# Side-chain substitutions in a nanobody against an OmpA-like domain

A binder that docks against the side of a helix has to cover nonpolar surface while compensating the polar groups from which it displaces water. The target here, an OmpA-like domain-containing protein from Gammaproteobacteria, poses this problem at a largely helical site where alanines and bulkier hydrophobic residues lie among polar and charged ones. Nothing has been assayed: every structure and every effect on binding is a model's prediction.

Target sequence: MKQLTLIILFLTGINVAYAQTTLPFPTTEAEIVQALTPQPDSQRQRKGFGTEGKGVKAIRDDNPKVGALILFDFNSAQIKSESYSLLREFANALQGGLSDTQIIIAGHTDNSGTEAYNLKLSKQRARAVRAFLISAYDIADNRLTIKAFGESQPIETNNTESGQMKNRRVEFIRE

Starting nanobody (VHH): EVQLVESGGGLVQAGGSLRLSCVASGIFLGDGIFAWYRQPPGNERDWVATIGDDVTFYADSVKGRFTVSRDNAKNTLYLQMNSLEPEDTATYYCWDGDDKIWGQGTLVTVSS

Predicted complex (target, then binder):
């Protein structure tokens, strides 16, 4: 009977769509701006026959978002200095090509530890990233809000170190 | 009324130490983002250090020499400055990131 569960998840098309929309991890200002710029729709048509269109597309609910592998001390929200250059690229993007945007900073963990602990840790890490951008780069505080998901939103398997590393991430989400 | 008042500045010889204080009234310093900035004579204001809930950040020019901290019982933000150099000469300001309020500044002069 385990096949029925697998078939339902595999055949819904949800797996295919999510497999095609991998979270990008840009590391330069230009890549960050590009990844957080919504794609324009094609023209909408109409009906005519008449017309119609519709809007197809498709792309609603999909706010642009990117991941960042920001390094923290073990069990801590203290940002390691190795990540300052990446955060500078995000700050430069927010001061330049994204200067008119509202951004959610979302914290995530792997599945090591309890859910309650990881929810708190992810919140503290998102706050730390926000605090760094506001103070070191003078990003307006009302442009940056935080969310915290702990371990509840993995993007890779937690059964490998490589997957856990990608799950231990901060996401920047354009509202 | 929200106020931030810096103190502890003065004249100190190179290699010396100084501790600046920033006393807050009208807000609670135990919550939020607070920072120290400095303005060297004739120059723009530069970021020095930040303290958030459980984290601190430092500009590269002061890392290892300066330490930011706070005492919630006294509602006071501190900047401990060690191994001072003449290039650290500036007016030092504390800053409340949430309310965007600056203190009045305290002058630090480092002589050789």
């Amino acid at each position: 009977m385990k096949q029925l569960t697998l078939i339902i998840l595999f055949l819904t098309g949800i797996n295919v769509a999510y497999a095609q929309t991998t979270l990008p991890f840009p590391t330069t200002e230009a890549e960050i701006v590009q990844a957080l710029t919504p794609q324009p729709d094609s023209q909408r048509q109409r009906k005519g026959f008449g017309t119609e269109g519709k809007g197809v597309k498709a792309i609603r609910d999909d706010n642009p978002k990117v991941g960042a592998l920001i390094l923290f001390d073990f069990n801590s929200a203290q940002i390691k200095s190795e990540s300052y250059s990446l955060l500078r690229e995000f700050a430069n993007a927010l001061q330049g090509g994204l200067s008119d945007t509202q951004i959610i900073i979302a914290g995530h963990t792997d599945n090591s530890g309890t859910e309650a602990y990881n929810l708190k840790l992810s919140k503290q890490r998102a706050r730390a990233v926000r605090a760094f951008l506001i103070s070191a780069y003078d990003i307006a505080d009302n442009r940056l809000t935080i969310k915290a998901f702990g371990e509840s939103q993995p993007i890779e398997t937690n059964n490998t170190e490589s997957g856990q590393m990608k799950n231990r991430r901060v996401e920047f989400i354009r509202e | 009324e929200v106020q931030l008042v810096e103190s502890g500045g003065g004249l100190v010889q190179a290699g010396g130490s100084l501790r600046l204080s920033c006393v807050a009234s009208g807000i609670f310093l135990g919550d939020g983002i607070f920072a120290w900035y400095r303005q060297p004579p004739g120059n723009e204001r530069d970021w020095v250090a930040t303290i958030g809930d459980d984290v601190t950040f430092y500009a590269d020019s002061v890392k290892g020499r300066f330490t930011v901290s706070r005492d919630n019982a006294k509602n006071t933000l501190y900047l401990q400055m060690n191994s001072l150099e003449p290039e650290d000469t500036a007016t030092y300001y504390c800053w409340d990131g949430d309310d965007k309020i600056w203190g009045q500044g305290t002058l630090v002069t480092v002589s050789s």

Numbering is sequential along each chain and follows no antibody scheme. Each variant is made from, and compared with, the parent sequence, meaning the best design up to that point.

## Phe57Glu

Phe57, in the binder's CDR2, rests against target Ile79, Ala128, Ala131 and Phe132. If the binder is given Phe57Glu, it is predicted to bind the target worse. No reliable binding mode emerges, probably because a carboxylate is costly to bury among nonpolar side chains.

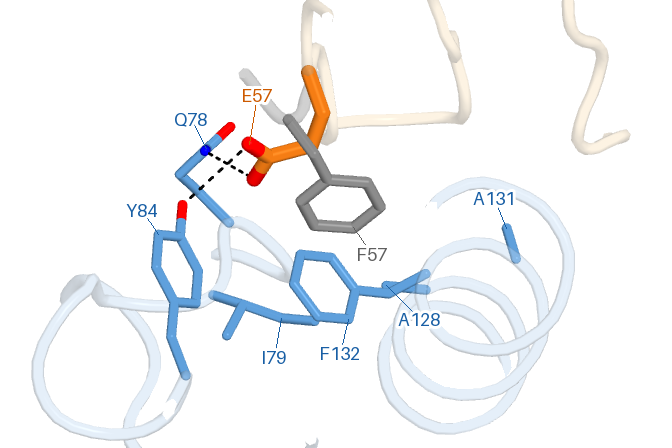
Phe57Glu, with the old side chain gray, the new one orange and target residues, including Ile79, Ala128, Ala131 and Phe132, blue. Each close-up shows one of several predicted models, with close polar atoms joined by dashes; the text follows the consensus of the predictions, so the two can differ.

## Trp95His

Trp95His shrinks a CDR3 side chain that lies against target Ser135. With this substitution, the model predicts, the binder may well bind the target less avidly. The variant cannot be placed with confidence; the smaller, more polar imidazole presumably covers this part of the helix less well than an indole.

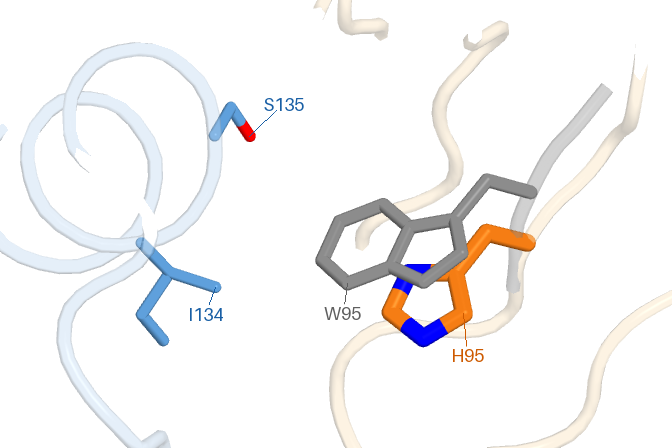
Trp95His beside target Ile134 and Ser135.

## Gly97Arg

Gly97Arg puts a positive charge in CDR3, where glycine only grazes target Asp141. The predicted effect on this binder is lower affinity. Despite the nearby carboxylate, no dependable complex results. The loop may need the flexibility of glycine or lack room for arginine.

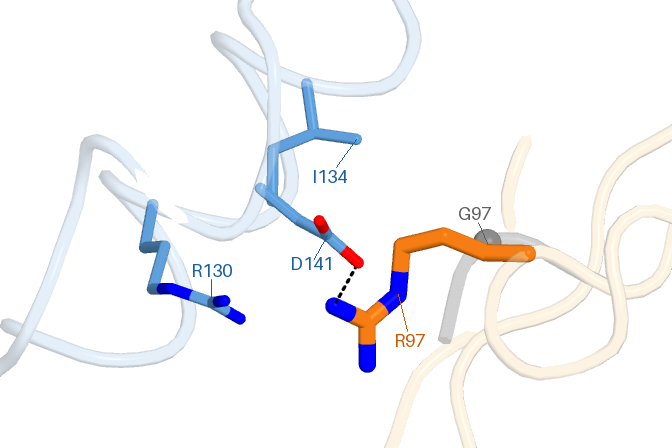
Gly97Arg near target Arg130, Ile134 and Asp141.

## Phe57Arg

Phe57Arg offers a long cationic side chain to target Ile79, Ala128, Ala131 and Phe132, the partners of the phenyl ring. For this substitution, the model expects binding to fall. The variant's placement is uncertain, and since both charges fare poorly, the patch appears to prefer a nonpolar partner.

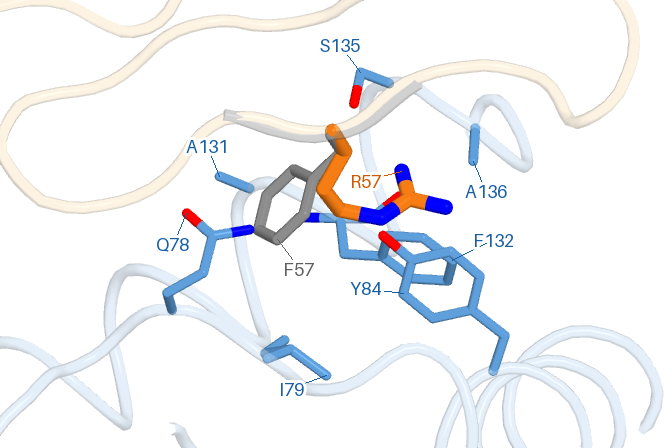
Phe57Arg, laid onto the parent's pose, with target Ile79, Tyr84, Ala131 and Phe132.

## Asp53Glu and Thr56His

In CDR2, Asp53 forms a salt bridge with target Arg127, and Thr56 makes a backbone hydrogen bond to target Gln78. Together, Asp53Glu and Thr56His are predicted to render the binder far more potent at binding the target, and both enter the parent sequence.

Both interactions survive, and His56 also leans on Gln78. Binder Trp47 gains contact with target Phe132, while binder Val55 loses Gln78. Glutamate's longer reach may ease the salt bridge, and the imidazole may add useful surface, but their contributions cannot be separated.

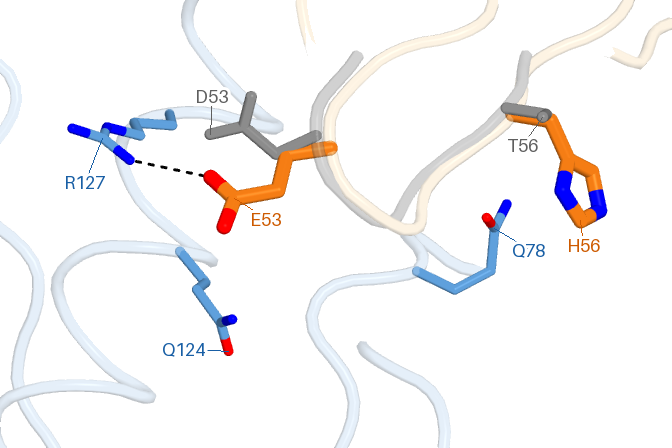
Asp53Glu and Thr56His with target Gln78, Gln124 and Arg127.

## Phe57Val

Phe57Val places a small branched side chain where the ring now touches target Ile79, Tyr84, Ala128, Ala131 and Phe132. With valine in place, predicted binding falls sharply. No convincing docked structure remains. Nonpolar character alone seems insufficient, as valine is probably too short to span the patch.

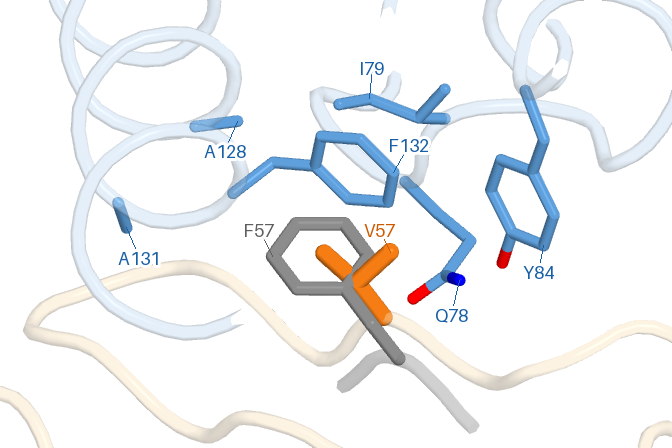
Phe57Val among target Ile79, Tyr84, Ala128, Ala131 and Phe132.

## Trp95Tyr and Lys100His

In CDR3, Trp95 covers target Ile134 and Ser135, and Lys100 forms a salt bridge with target Asp141. Given Trp95Tyr and Lys100His, the binder is expected to bind much worse. It shifts on the target, and both new residues hydrogen-bond to target Asp138. These bonds apparently do not repay the lost packing and ion pair, although either substitution could be chiefly responsible.

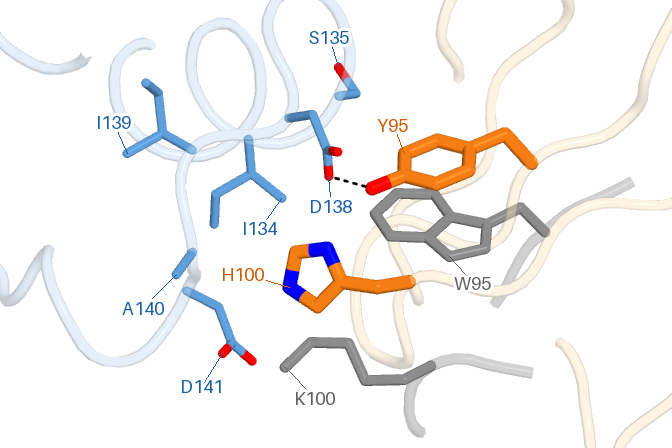
Trp95Tyr and Lys100His with target Ile134, Ser135, Asp138 and Asp141.

## Thr50Ile

Thr50 in CDR2 both touches and hydrogen-bonds to target Ser135. With Thr50Ile, the binder is predicted to bind far less avidly. The model finds no trustworthy arrangement for the complex. Isoleucine is larger and has no hydroxyl, so it plausibly crowds the serine while depriving it of a polar partner.

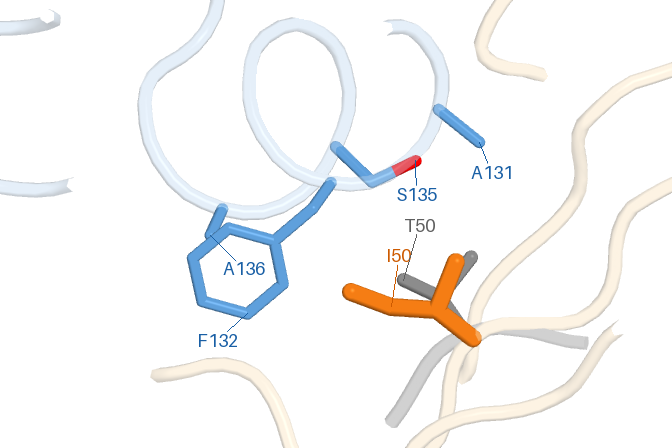
Thr50Ile near target Ala131, Phe132, Ser135 and Ala136.

## Ile33Leu

Ile33Leu moves the branch point of a CDR1 side chain that sits against target Ala131. This greatly raises modelled affinity, and the substitution joins the parent sequence. Leu33 touches the same alanine, so the contacts do not explain the gain. Leucine's shape may simply fit the helix surface better.

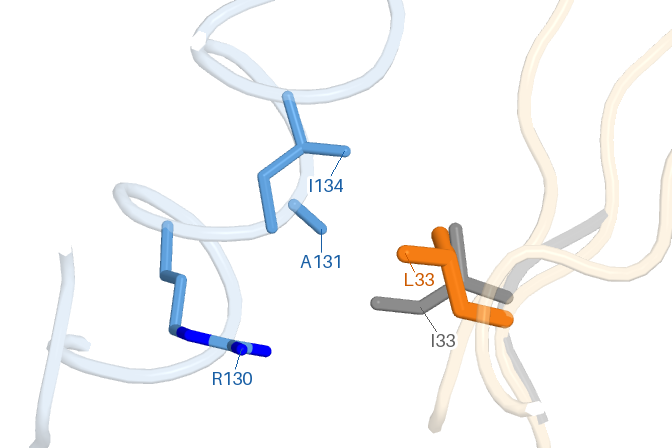
Ile33Leu beside target Arg130, Ala131 and Ile134.

## Asp54Thr and Phe57Ile

In the new parent sequence, Asp54 of CDR2 only brushes target Gln78 and Gln124, while Phe57 contacts target Ile79, Ala128 and Phe132. For Asp54Thr with Phe57Ile, the model expects binding to fall steeply. The variant has no well-defined position on the target. Loss of the ring is the likelier cause, given Phe57Val, but is not isolated here.

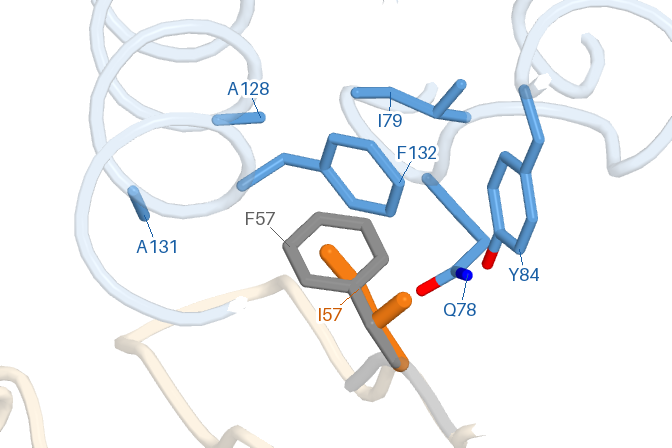
Phe57Ile, laid onto the parent's pose, with target Ile79, Ala128 and Phe132.

## Val55Leu and Phe57Ser

Val55Leu enlarges a CDR2 residue touching target Ala77, and Phe57Ser removes the ring that meets target Ile79, Ala128 and Phe132. The pair renders the binder much less potent in predicted binding. Docking is again unreliable. Serine probably leaves the hydrophobic patch uncovered, and the separate effect of leucine is unknown.

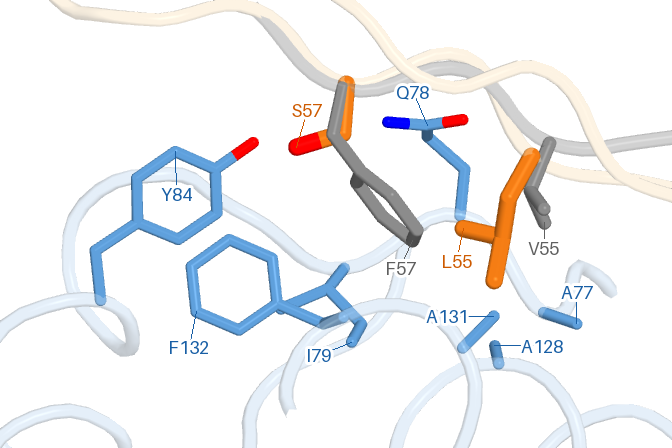
Val55Leu and Phe57Ser, laid onto the parent's pose, with target Ala77, Ile79, Ala128 and Phe132.

## Leu33Val and His56Thr

Leu33Val shortens the side chain on target Ala131, and His56Thr restores the starting residue at the backbone hydrogen bond to target Gln78. With both in place, computed binding falls a long way.

Both contacts persist, and binder Val55 even gains target Gln78 and Ala128, while binder Phe57 gains Ala131. The contacts therefore do not account for the loss. Both new residues are beta-branched and may fit less comfortably, but neither can be blamed alone.

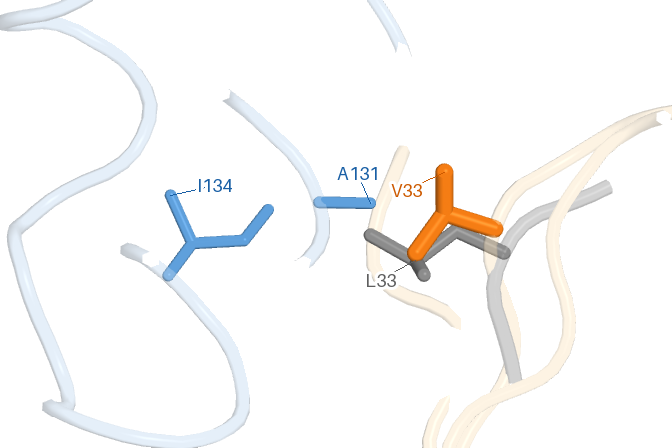
Leu33Val beside target Ala131 and Ile134.

## Asp54Phe and Tyr58Glu

These substitutions alter two marginal CDR2 residues: Asp54 skims target Gln78 and Gln124, and Tyr58 just reaches target Tyr84. With Asp54Phe and Tyr58Glu, the binder is predicted to bind less avidly.

Phe54 settles against Gln124, Glu58 stays at the fringe of Tyr84, and binder Phe57 gains target Ala131. The added packing does not explain the decline, which might reflect a partly exposed phenyl ring or the loss of the binder's tyrosine.

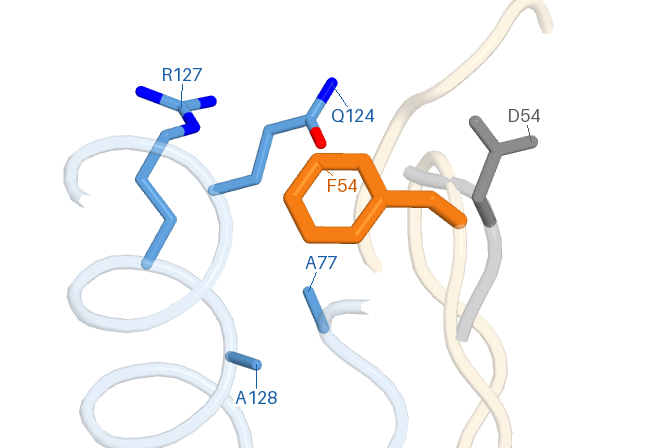
Asp54Phe with target Ala77, Gln124, Arg127 and Ala128.

## Asp54Gly and Phe57Leu

Asp54Gly removes a side chain lying loosely by target Gln78 and Gln124, and Phe57Leu replaces the ring on target Ile79, Ala128 and Phe132. The pair greatly lowers modelled affinity.

The binder shifts, so that Leu57 meets Ile79, Ala131 and Phe132, Gly54 grazes target Ala77, and binder Val55 loses its contact with that alanine. Leucine may not reproduce the flat face of the ring, and glycine may loosen the loop.

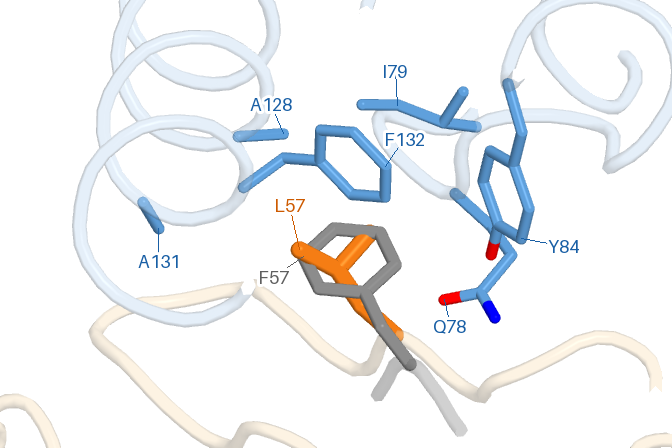
Phe57Leu among target Ile79, Ala128, Ala131 and Phe132.

## Thr50Lys and Asp54Trp

Thr50Lys replaces a hydrogen-bonding partner of target Ser135, and Asp54Trp adds bulk where aspartate scarcely meets target Gln78 and Gln124. For this pair, the model expects binding to drop severely, and it gives no credible complex. As with Thr50Ile, a larger residue without a hydroxyl may suit Ser135 poorly, though tryptophan could also contribute.

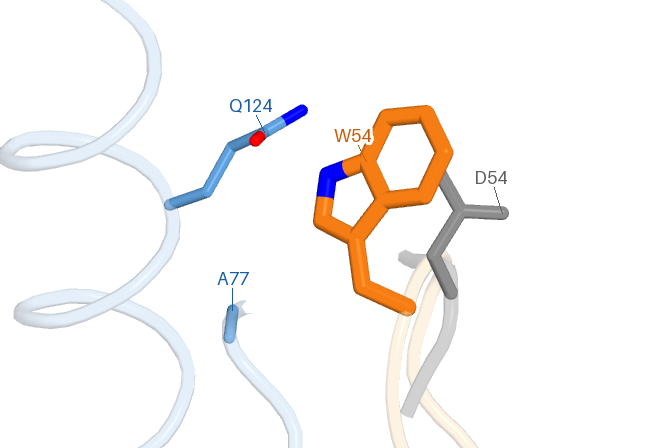
Asp54Trp, laid onto the parent's pose, near target Ala77 and Gln124.

## Gly52Val

Gly52, in CDR2, has no consistent contact with the target. Gly52Val is predicted to render the binder more potent at binding, and it is carried into the parent sequence.

Val52 lies against target Arg127 and Ala131. Binder Glu53 now also presses on Arg127, and binder Asp31 gains a salt bridge and a backbone hydrogen bond to it. Valine probably fills a gap and helps hold the arginine where both acidic residues can reach it.

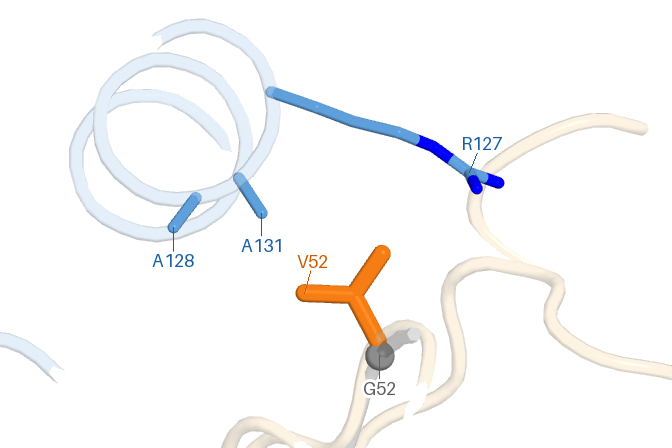
Gly52Val with target Arg127, Ala128 and Ala131.

## Val55Trp

Val55Trp greatly enlarges a CDR2 side chain that now contacts target Ala77, Gln78 and Ala128. With tryptophan in place, predicted binding stays about level, and the parent sequence keeps valine. Trp55 retains these contacts and adds target Gln124, while binder Phe57 loses target Tyr84, so gain and loss may cancel.

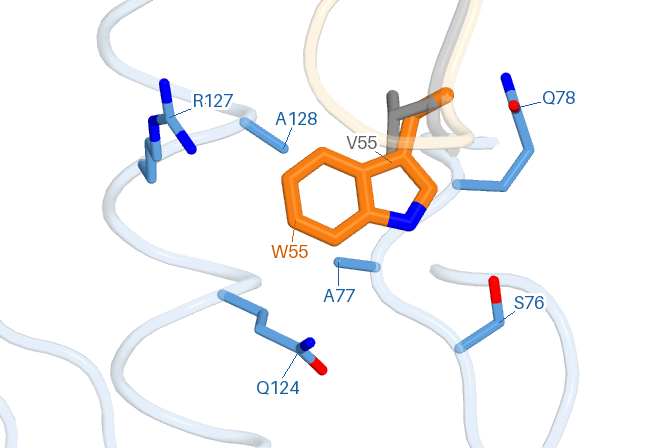
Val55Trp with target Ala77, Gln78, Gln124 and Ala128.

## The design with Ile33Leu, Gly52Val, Asp53Glu and Thr56His

The best design overall carries these four substitutions. It is predicted to bind far better than the starting nanobody, and its interface is modelled with confidence.

Final sequence: EVQLVESGGGLVQAGGSLRLSCVASGIFLGDGLFAWYRQPPGNERDWVATIVEDVHFYADSVKGRFTVSRDNAKNTLYLQMNSLEPEDTATYYCWDGDDKIWGQGTLVTVSS

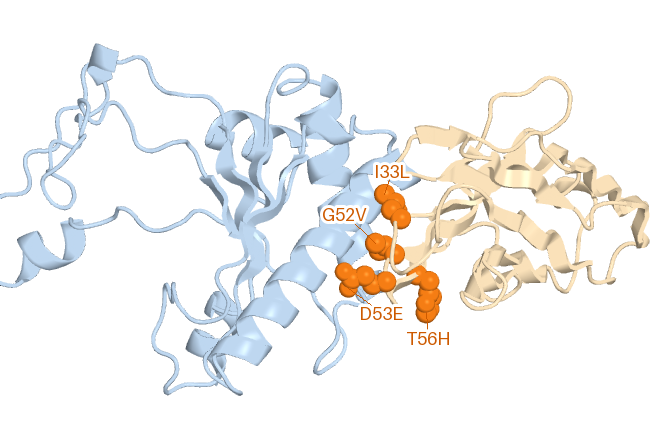
The whole final complex, with the target pale blue, the binder pale orange and the side chains that differ from the start as orange spheres.

The predictions favor a binder that covers the nonpolar centre of the site with closely fitting side chains. Phenylalanine at binder position 57 spans target Ile79, Tyr84, Ala128 and Phe132, and every variant lacking it fares worse. Target Ala131 is best served by leucine at binder position 33 and valine at 52. Position 55 accepts either valine or tryptophan.

Around this centre, the predictions favor matched polar partners. Target Arg127 pairs with binder Asp31 and Glu53, and target Asp141 with binder Lys100. Target Ser135 hydrogen-bonds to binder Thr50 and, through its backbone, to framework Tyr37, while binder Trp47 and Trp95 cover it. Binder His56, favored only in combination with Glu53, keeps the backbone hydrogen bond to target Gln78.

The changes to avoid, on these predictions, are charged or smaller residues at binder position 57, larger residues without a hydroxyl at 50, smaller rings at 95 and arginine at 97. Position 54 remains unresolved, because it changes only alongside other positions. Additional contacts alone are a poor guide: the predictions favor modest adjustments of shape and reach that preserve the aromatic packing and the polar pairs around it.